# A minibinder against a TACK-group MoaD family protein

The binder covers a strand face of its target, the loops beside it, the edge of a helix and the glycine-rich C-terminal tail. Much of this surface is hydrophobic, with charged side chains around it. The target is a MoaD family protein from the TACK group, and the sequence shown may be one domain of it.

Target: MRVKVKTFATLRDITGGIIHDIEVRDGSKLRDVLEEVFNLYPDLRDEVLDDEGSLKSGYRLLVNGREATHIGGFDLEVKDGDVIALFPPVAGG

Starting binder, 89 residues: SIEVMRGFMAEFVRQVYAIPMPQVKAGKLTDEQINELFVFAYRLSKKLNSIFRSYLDNGLPLDREVYDKHSSKLIKELNEKIEELKAQN

Predicted complex (target, then binder):
Amino acid sequence: MRVKVKTFATLRDITGGIIHDIEVRDGSKLRDVLEEVFNLYPDLRDEVLDDEGSLKSGYRLLVNGREATHIGGFDLEVKDGDVIALFPPVAGG
Amino acid sequence: SIEVMRGFMAEFVRQVYAIPMPQVKAGKLTDEQINELFVFAYRLSKKLNSIFRSYLDNGLPLDREVYDKHSSKLIKELNEKIEELKAQN
């Protein structure tokens, strides 16, 4: 199945574009989609995940416009044609 | 102190996320406009961080009045940016 992954702002700089089509097996979880993206763009993993593999504070992850943390987090089962959007924190250092 | 600054920056970030995310969810902006909006919000956060750092470096008190003054100005700029982007459509 195919899903879309959108990366914005500083994340777009890492991935080279906003929209990415990602192929995964049927029954895959959100974590599996993210892992495919991280395999394509290794610097993205270090940007968005902490050393424990959790989403760093201030990053937002939406699935079809809904916050992933409200609907299953990384264990959410994704469906064909799902749109996953990843936003960096707005806090600058 | 640095702890006070961290608290205010966290508060500003929460306010800033509350403003552009409804625009994302409403579907009225293009992906490129959403990207521009988040880049702009990030730059405002960096600007505020720099202002607060200057207060600490000069031994000036960083309190609620200082926070409200600077954050409200930047929040106004963010809302103006949203209207500018919406007017392009």
């Amino acid at each position: 199945m195919r899903v879309k992954v959108k990366t914005f702002a500083t994340l777009r700089d890492i991935t080279g574009g906003i929209i990415h089509d990602i192929e995964v097996r049927d029954g895959s979880k959100l974590r599996d989609v993210l892992e495919e993206v991280f395999n394509l763009y290794p610097d993205l993993r270090d940007e968005v995940l902490d050393d424990e593999g959790s989403l760093k504070s201030g990053y937002r992850l939406l699935v079809n416009g809904r916050e992933a943390t409200h609907i299953g987090g990384f264990d959410l089962e994704v469906k064909d044609g799902d749109v996953i959007a990843l936003f960096p924190p707005v806090a600058g250092g | 102190s640095i702890e006070v600054m961290r608290g205010f920056m966290a508060e500003f970030v929460r306010q800033v996320y509350a403003i552009p995310m409804p625009q994302v969810k409403a579907g009225k902006l293009t992906d490129e406009q959403i990207n521009e909006l988040f880049v702009f919000a990030y730059r405002l956060s960096k600007k505020l961080n720099s202002i607060f750092r200057s207060y600490l470096d000069n031994g000036l008190p960083l309190d609620r009045e200082v926070y409200d003054k600077h954050s409200s100005k930047l929040i106004k700029e963010l809302n103006e940016k949203i209207e500018e982007l919406k007017a392009q459509n």

The target's Phe8, Leu62 and Phe87 lie in strands, with Lys6, Arg12, Arg60 and Glu67 supplying charge. Its tail runs from Pro88 to Gly93. The binder meets this surface with helices 1 and 2.

All structures and binding effects here are computed, not measured. Each mutant is compared with the parent, the best design up to that point.

## The tail and the strand face

With S45K, predicted binding is reduced. In the parent, the binder's Ser45 in helix 2 hydrogen-bonds to the backbone of target Val90 and rests against Ala91. The mutant has no reliable pose, so the lysine's contacts are unknown. A long, charged side chain may fit poorly where a small hydroxyl sits so close to the target backbone.

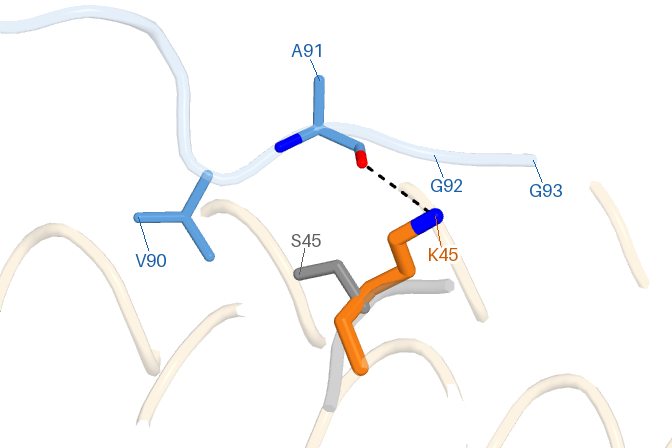
S45K beside target Val90, Ala91, Gly92 and Gly93, with the old side chain gray, the new one orange and target residues blue. Only one of the repeated predictions is pictured each time, with dashes for its possible hydrogen bonds; the text goes by what most predictions agree on, which may be fewer bonds.

V16A+M21K makes the modelled interaction much weaker. Both positions are in helix 1, where Val16 lies against target Val90 and Met21 against target Leu62. The mutant cannot be placed with confidence. Shortening one hydrophobic side chain and charging another could each cost nonpolar contact, but their shares cannot be separated.

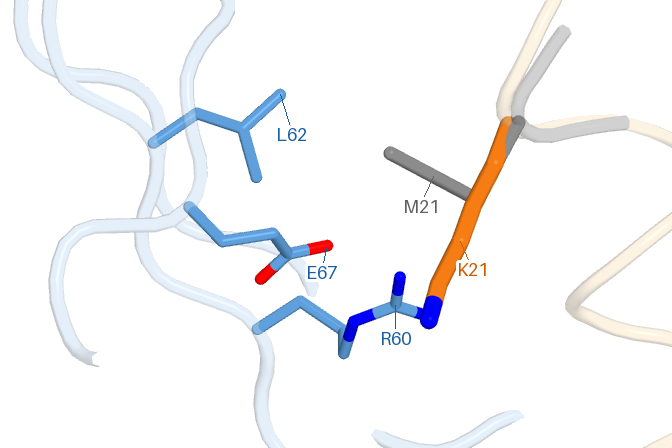
M21K overlaid on the parent's pose, with target Arg60, Leu62 and Glu67.

The predicted effect of N35M is negative. The binder's Asn35, in helix 2, hydrogen-bonds to the backbone of target Ala9 and touches Ile18. Methionine has no comparable polar group, which may matter here, although the mutant's pose is too uncertain to show what it does instead.

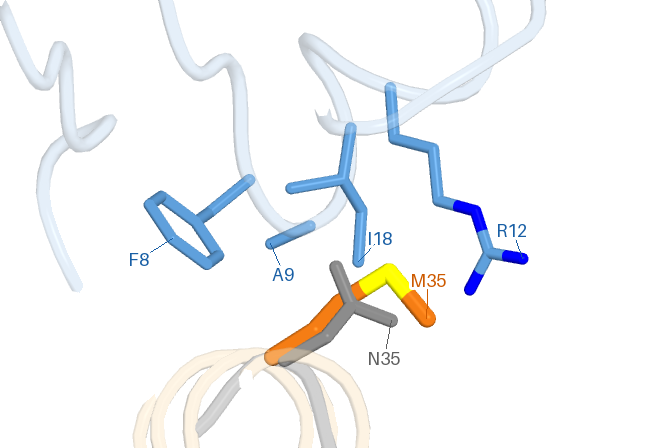
N35M superimposed on the parent's pose, near target Phe8, Ala9, Arg12 and Ile18.

Y17M is predicted to stabilize the complex. Tyr17 in helix 1 hydrogen-bonds to the target backbone at Gly58 and Pro88 and lies against Arg60, Pro89 and Val90. Methionine keeps only the Arg60 and Val90 contacts. The shorter list does not explain the gain, though a flexible side chain may settle here more easily than a rigid ring. This mutant becomes the parent.

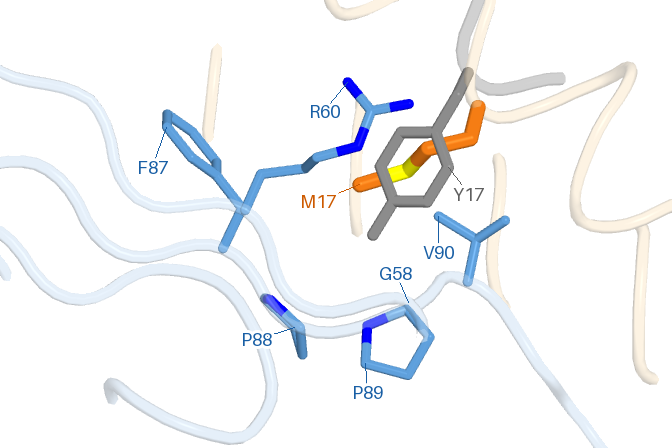
Y17M among target Gly58, Arg60, Phe87, Pro88, Pro89 and Val90.

## Helix 2 and the flanking contacts

F38Y leaves predicted binding much weaker. Like the phenylalanine it replaces in helix 2, the tyrosine contacts target Phe87 and Val90. Further along, however, binder Ser45 loses its packing on Ala91 and Lys46 loses Gly92. The added hydroxyl may be hard to accommodate in this nonpolar spot, shifting the helix relative to the tail.

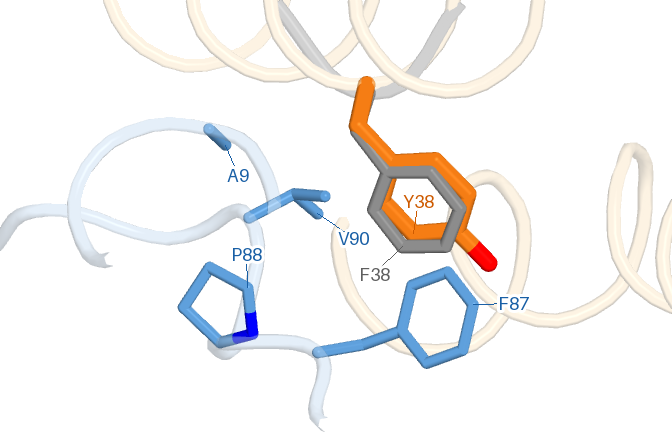
F38Y with target Ala9, Phe87, Pro88 and Val90.

For N35D, the predicted effect is strongly negative. In this parent, Asn35 touches target Phe8 and Ile18 and hydrogen-bonds to the Ala9 backbone. Aspartate is similar in size but carries a charge and lacks the amide hydrogen-bond donor. No dependable pose emerges, so the cause of the loss in this background remains open.

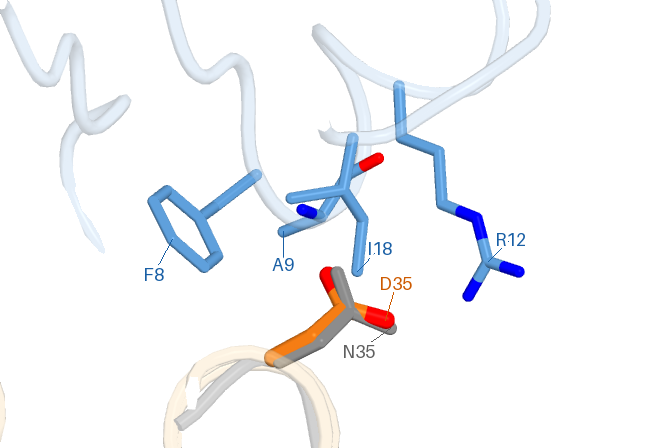
N35D laid onto the parent's pose, with target Phe8, Ala9, Arg12 and Ile18.

Predicted binding is essentially unchanged by Y42W. Tyr42 in helix 2 lies along target Val90, Ala91 and Gly92. Tryptophan retains Val90 and Gly92 and forms a hydrogen bond to the Ala91 backbone. The two aromatic side chains appear to serve about equally well, and the parent keeps tyrosine.

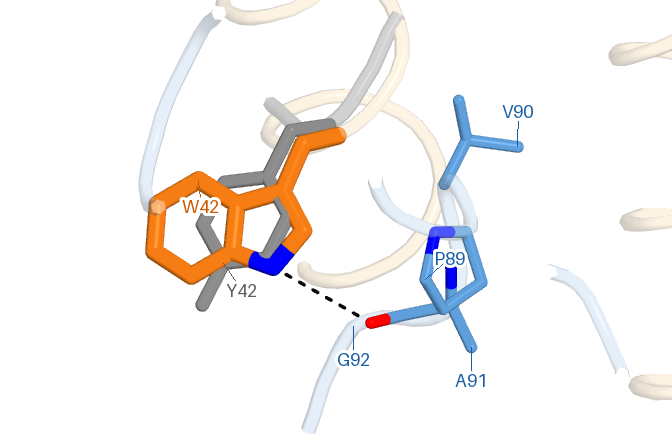
Y42W beside target Pro89, Val90, Ala91 and Gly92.

The modelled interaction gets weaker with K25R+A41L. Lys25 in helix 1 forms a salt bridge with target Glu67, while also sitting near the like charge of Arg60. Arginine gives up that bridge and touches Gly65. In helix 2, leucine keeps Ala41's contact with target Val90, but binder Val16 loses Val90 and Val24 loses Phe87. The lost bridge, crowding by leucine, or both could be responsible.

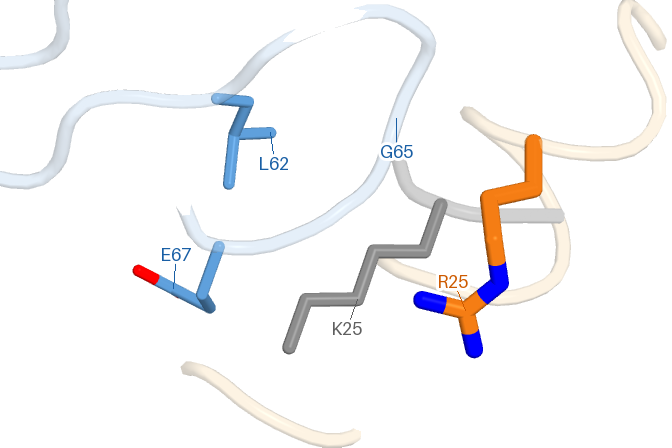
K25R near target Leu62, Gly65 and Glu67.

I34A+A41F is predicted to destabilize the complex considerably. In the parent's helix 2, Ile34 covers target Phe8 and Ala41 sits against Val90. The mutant's placement is uncertain. One edit removes hydrophobic bulk and the other puts a ring where a methyl group fits, so a gap and a clash are both plausible.

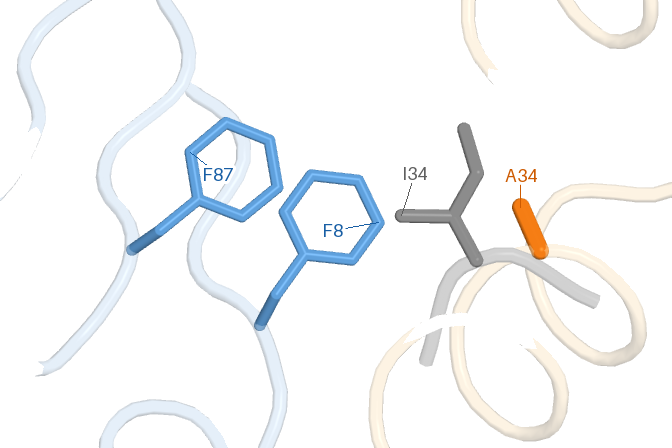
I34A with target Phe8 and Phe87.

## Around Val90 and Arg12

Y42I leaves predicted binding much stronger. Where tyrosine spans target Val90, Ala91 and Gly92, isoleucine touches only Val90. Elsewhere, binder Lys25 gains a contact with target Leu62. Since tryptophan offers no advantage over tyrosine, a reasonable inference is that a compact hydrophobic side chain lets the helices seat better than an aromatic ring does. The parent now carries Y17M+Y42I.

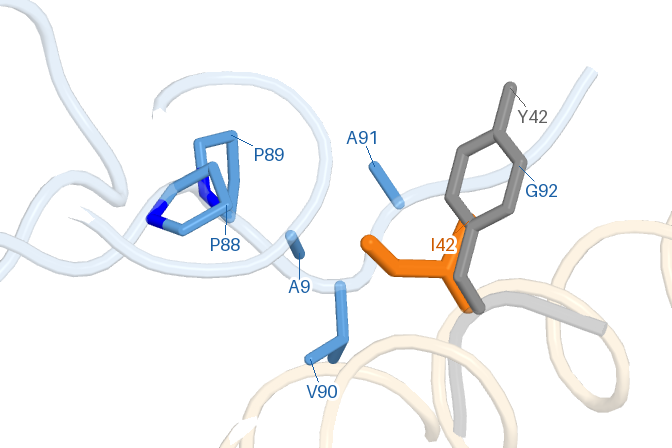
Y42I with target Ala9 and the tail from Pro88 to Gly92.

E32F+A41S has a neutral predicted effect. Glu32 in helix 2 forms a salt bridge with target Arg12 and touches Ile18, whereas phenylalanine only grazes both. Serine preserves Ala41's contact with target Val90. Unless the edits offset each other, this bridge is dispensable and position 41 tolerates a small polar side chain. Neither edit is kept.

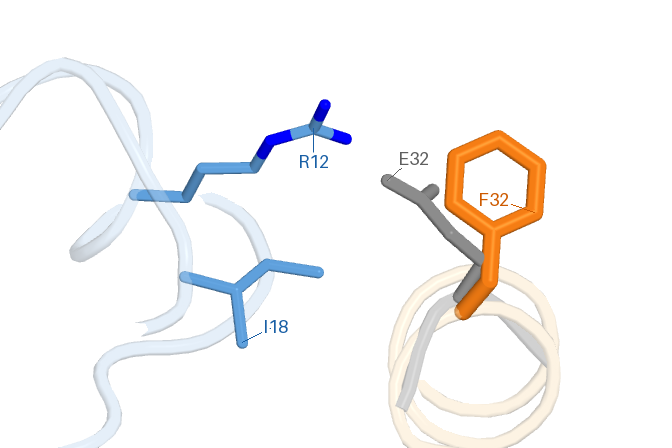
E32F beside target Arg12 and Ile18.

Predicted binding is reduced in the V16L+I42Y mutant. Leucine touches target Val90 just as Val16 does, and the restored tyrosine again extends from Val90 to Ala91 and Gly92. The result agrees with the earlier preference for isoleucine at 42, despite tyrosine's wider reach. Leucine's own effect is not isolated.

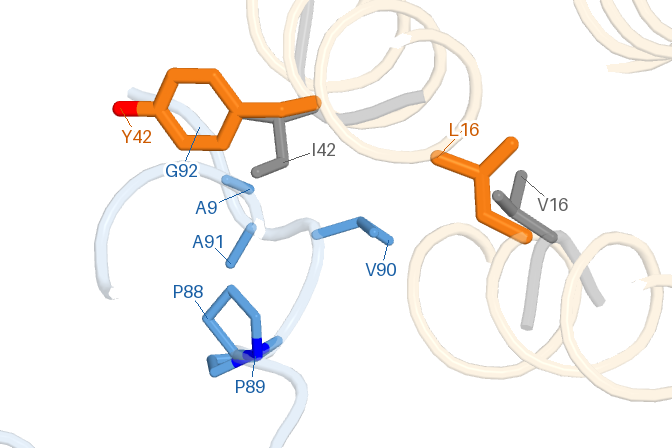
I42Y and V16L with target Ala9 and Pro88 through Gly92.

With P22K+N35D, predicted binding is greatly improved. Position 22 in helix 1 has no persistent target contact as either proline or lysine. Asp35 keeps the asparagine's hydrogen bond to the target's Ala9 backbone and its Ile18 contact, adds packing on Phe8 and Arg12, and forms a salt bridge with Arg12. Binder Glu32 loses its own bridge to that arginine, while Met17 gains target Pro89.

The new bridge is an appealing explanation, but N35D alone is strongly unfavorable in the earlier prediction, with Pro22 and Tyr42 present. Its value may depend on Ile42, on Lys22 or on both. Replacing a helical proline could also help in its own right. Both edits pass into the parent.

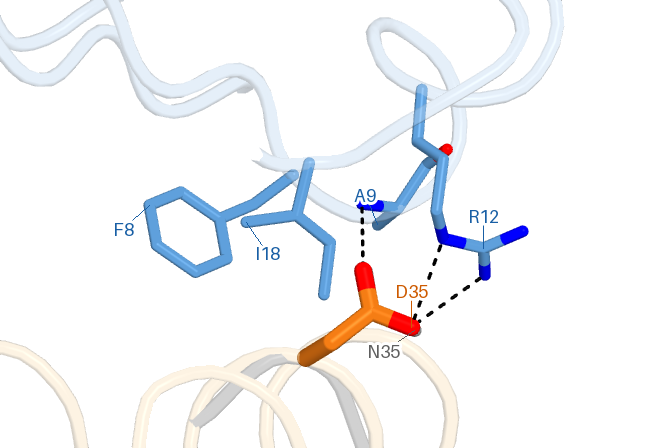
N35D among target Phe8, Ala9, Arg12 and Ile18.

## The Glu67 edge and the Phe87–tail surface

K25H leaves the modelled interaction about as strong as before. The binder's Lys25 touches target Leu62 and forms a salt bridge with Glu67. Histidine keeps Leu62 and trades the bridge for a hydrogen bond to the Gly65 backbone, while binder Asp31 loses contact with target Ile18. One polar interaction seems able to replace another at this edge. Lysine stays in the parent.

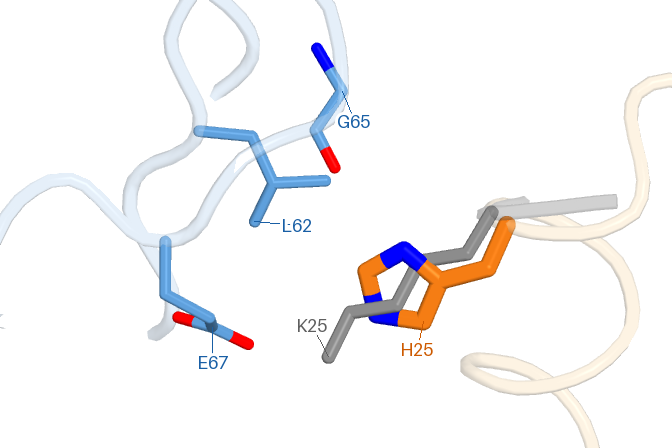
K25H with target Leu62, Gly65 and Glu67.

The predicted effect of F38V+I42Y is large and negative. Valine at 38 keeps target Phe87 and reaches Ala9 but loses Val90, and tyrosine at 42, like isoleucine, touches only Val90. Helix 1 contacts shift too: Val16 loses target Val90, and Met17 exchanges Arg60 and Pro89 for Phe87. Binder Lys25 and Asp31 pick up Gly65 and Ile19, respectively. This suggests a reseated binder, to which either edit could contribute.

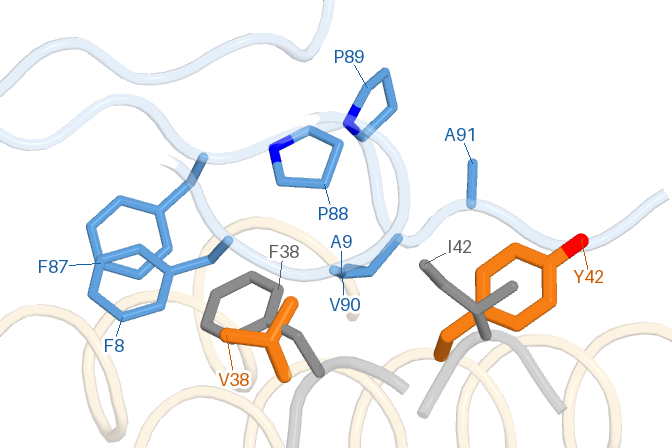
F38V and I42Y with target Phe8, Ala9 and Phe87 through Ala91.

F38M sharply weakens the modelled interaction. Methionine keeps target Phe87 but touches Pro88 in place of Val90. Binder Met17 loses Pro89, and Lys25 loses both Leu62 and its bridge to Glu67. A new hydrogen bond from Ser45 to the target's Gly92 backbone does not make up the difference. Taken with the tyrosine result, this suggests that position 38 needs both the shape and the nonpolar character of phenylalanine.

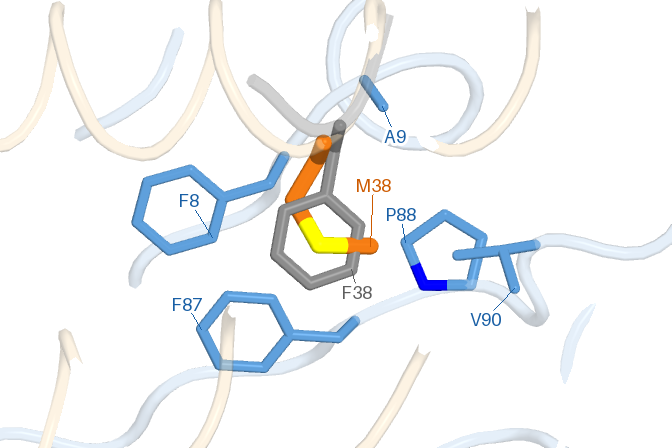
F38M with target Phe8, Ala9, Phe87, Pro88 and Val90.

Predicted binding is weaker with I42N. Asparagine replaces isoleucine's packing on target Val90 with a hydrogen bond to the Ala91 backbone, and binder Ser45 also bonds there. Meanwhile, binder Val13 loses Ala91, Phe38 loses Val90 and Val39 loses Ala9. Compact size is apparently not enough at 42, where hydrophobic contact seems worth more than added hydrogen bonds.

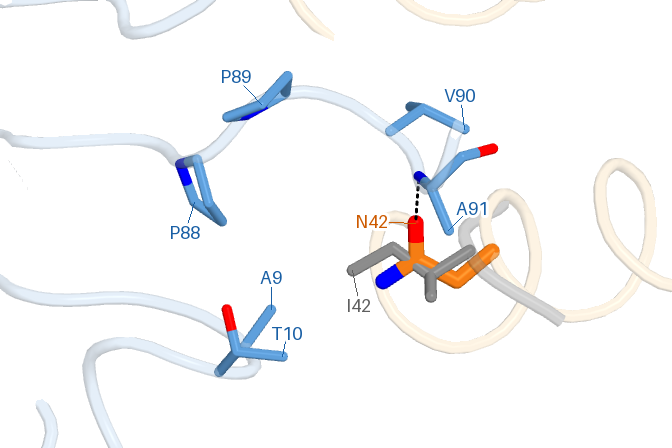
I42N near target Ala9, Thr10 and Pro88 through Ala91.

N49K makes no appreciable difference to predicted binding. Asn49 in helix 2 touches the target's terminal Gly93, and lysine hydrogen-bonds to that residue's backbone instead. The tip of the tail is probably mobile and exposed enough to accept either polar side chain. The parent is retained.

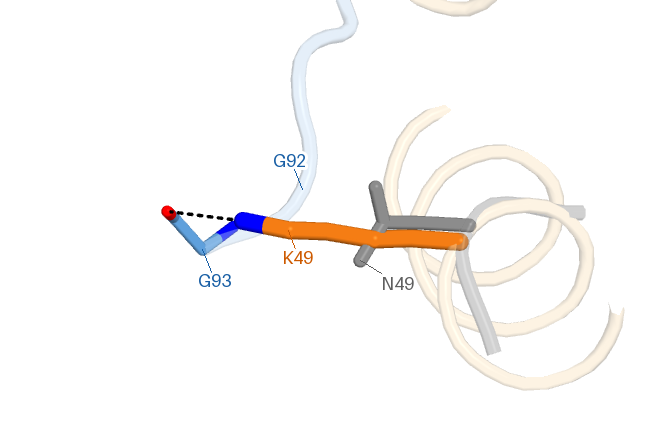
N49K beside target Gly92 and Gly93.

## The assembled interface

The best design carries Y17M+P22K+N35D+Y42I. Its predicted binding is much stronger than that of the starting binder, and its interface is modelled with confidence.

Final binder: SIEVMRGFMAEFVRQVMAIPMKQVKAGKLTDEQIDELFVFAIRLSKKLNSIFRSYLDNGLPLDREVYDKHSSKLIKELNEKIEELKAQN

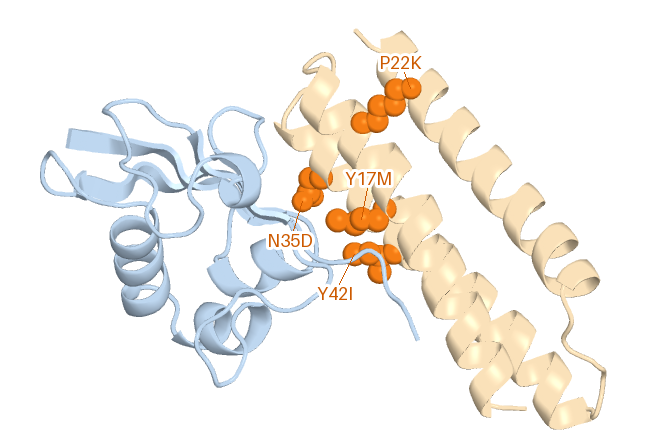
The whole final complex, with the target pale blue, the binder pale orange and the side chains that differ from the start as orange spheres.

## What this target wants from a binder

The predictions favor a close hydrophobic fit around target Val90 and Phe87. Binder Val13, Val16, Met17, Phe38, Ala41 and Ile42 surround Val90, while Met21, Val24 and Phe38 cover Phe87. The clearest preferences are phenylalanine at 38, methionine over tyrosine at 17, and isoleucine over aromatic or polar replacements at 42. Ser45 adds a hydrogen bond to the tail's backbone and is preferred to lysine.

Paired edits give softer support for keeping Val16, Met21 and Ile34 and for a small residue at 41. At 35, the favored design places aspartate against the target's Ala9 backbone and Arg12, but that choice succeeds only alongside Lys22 and Ile42. Asp31 pairs with target Lys6, an interaction never tested by an edit. Positions 25 and 49 each accept another polar residue, and 32 appears tolerant.

The predictions argue against altering Phe38, lysine at 45, methionine at 35 and, less certainly, bulk at 41. They also discourage trading hydrophobic fit at Val90 for extra hydrogen bonds to the tail. At both 17 and 42, the favored side chain touches fewer target residues than the tyrosine it replaces.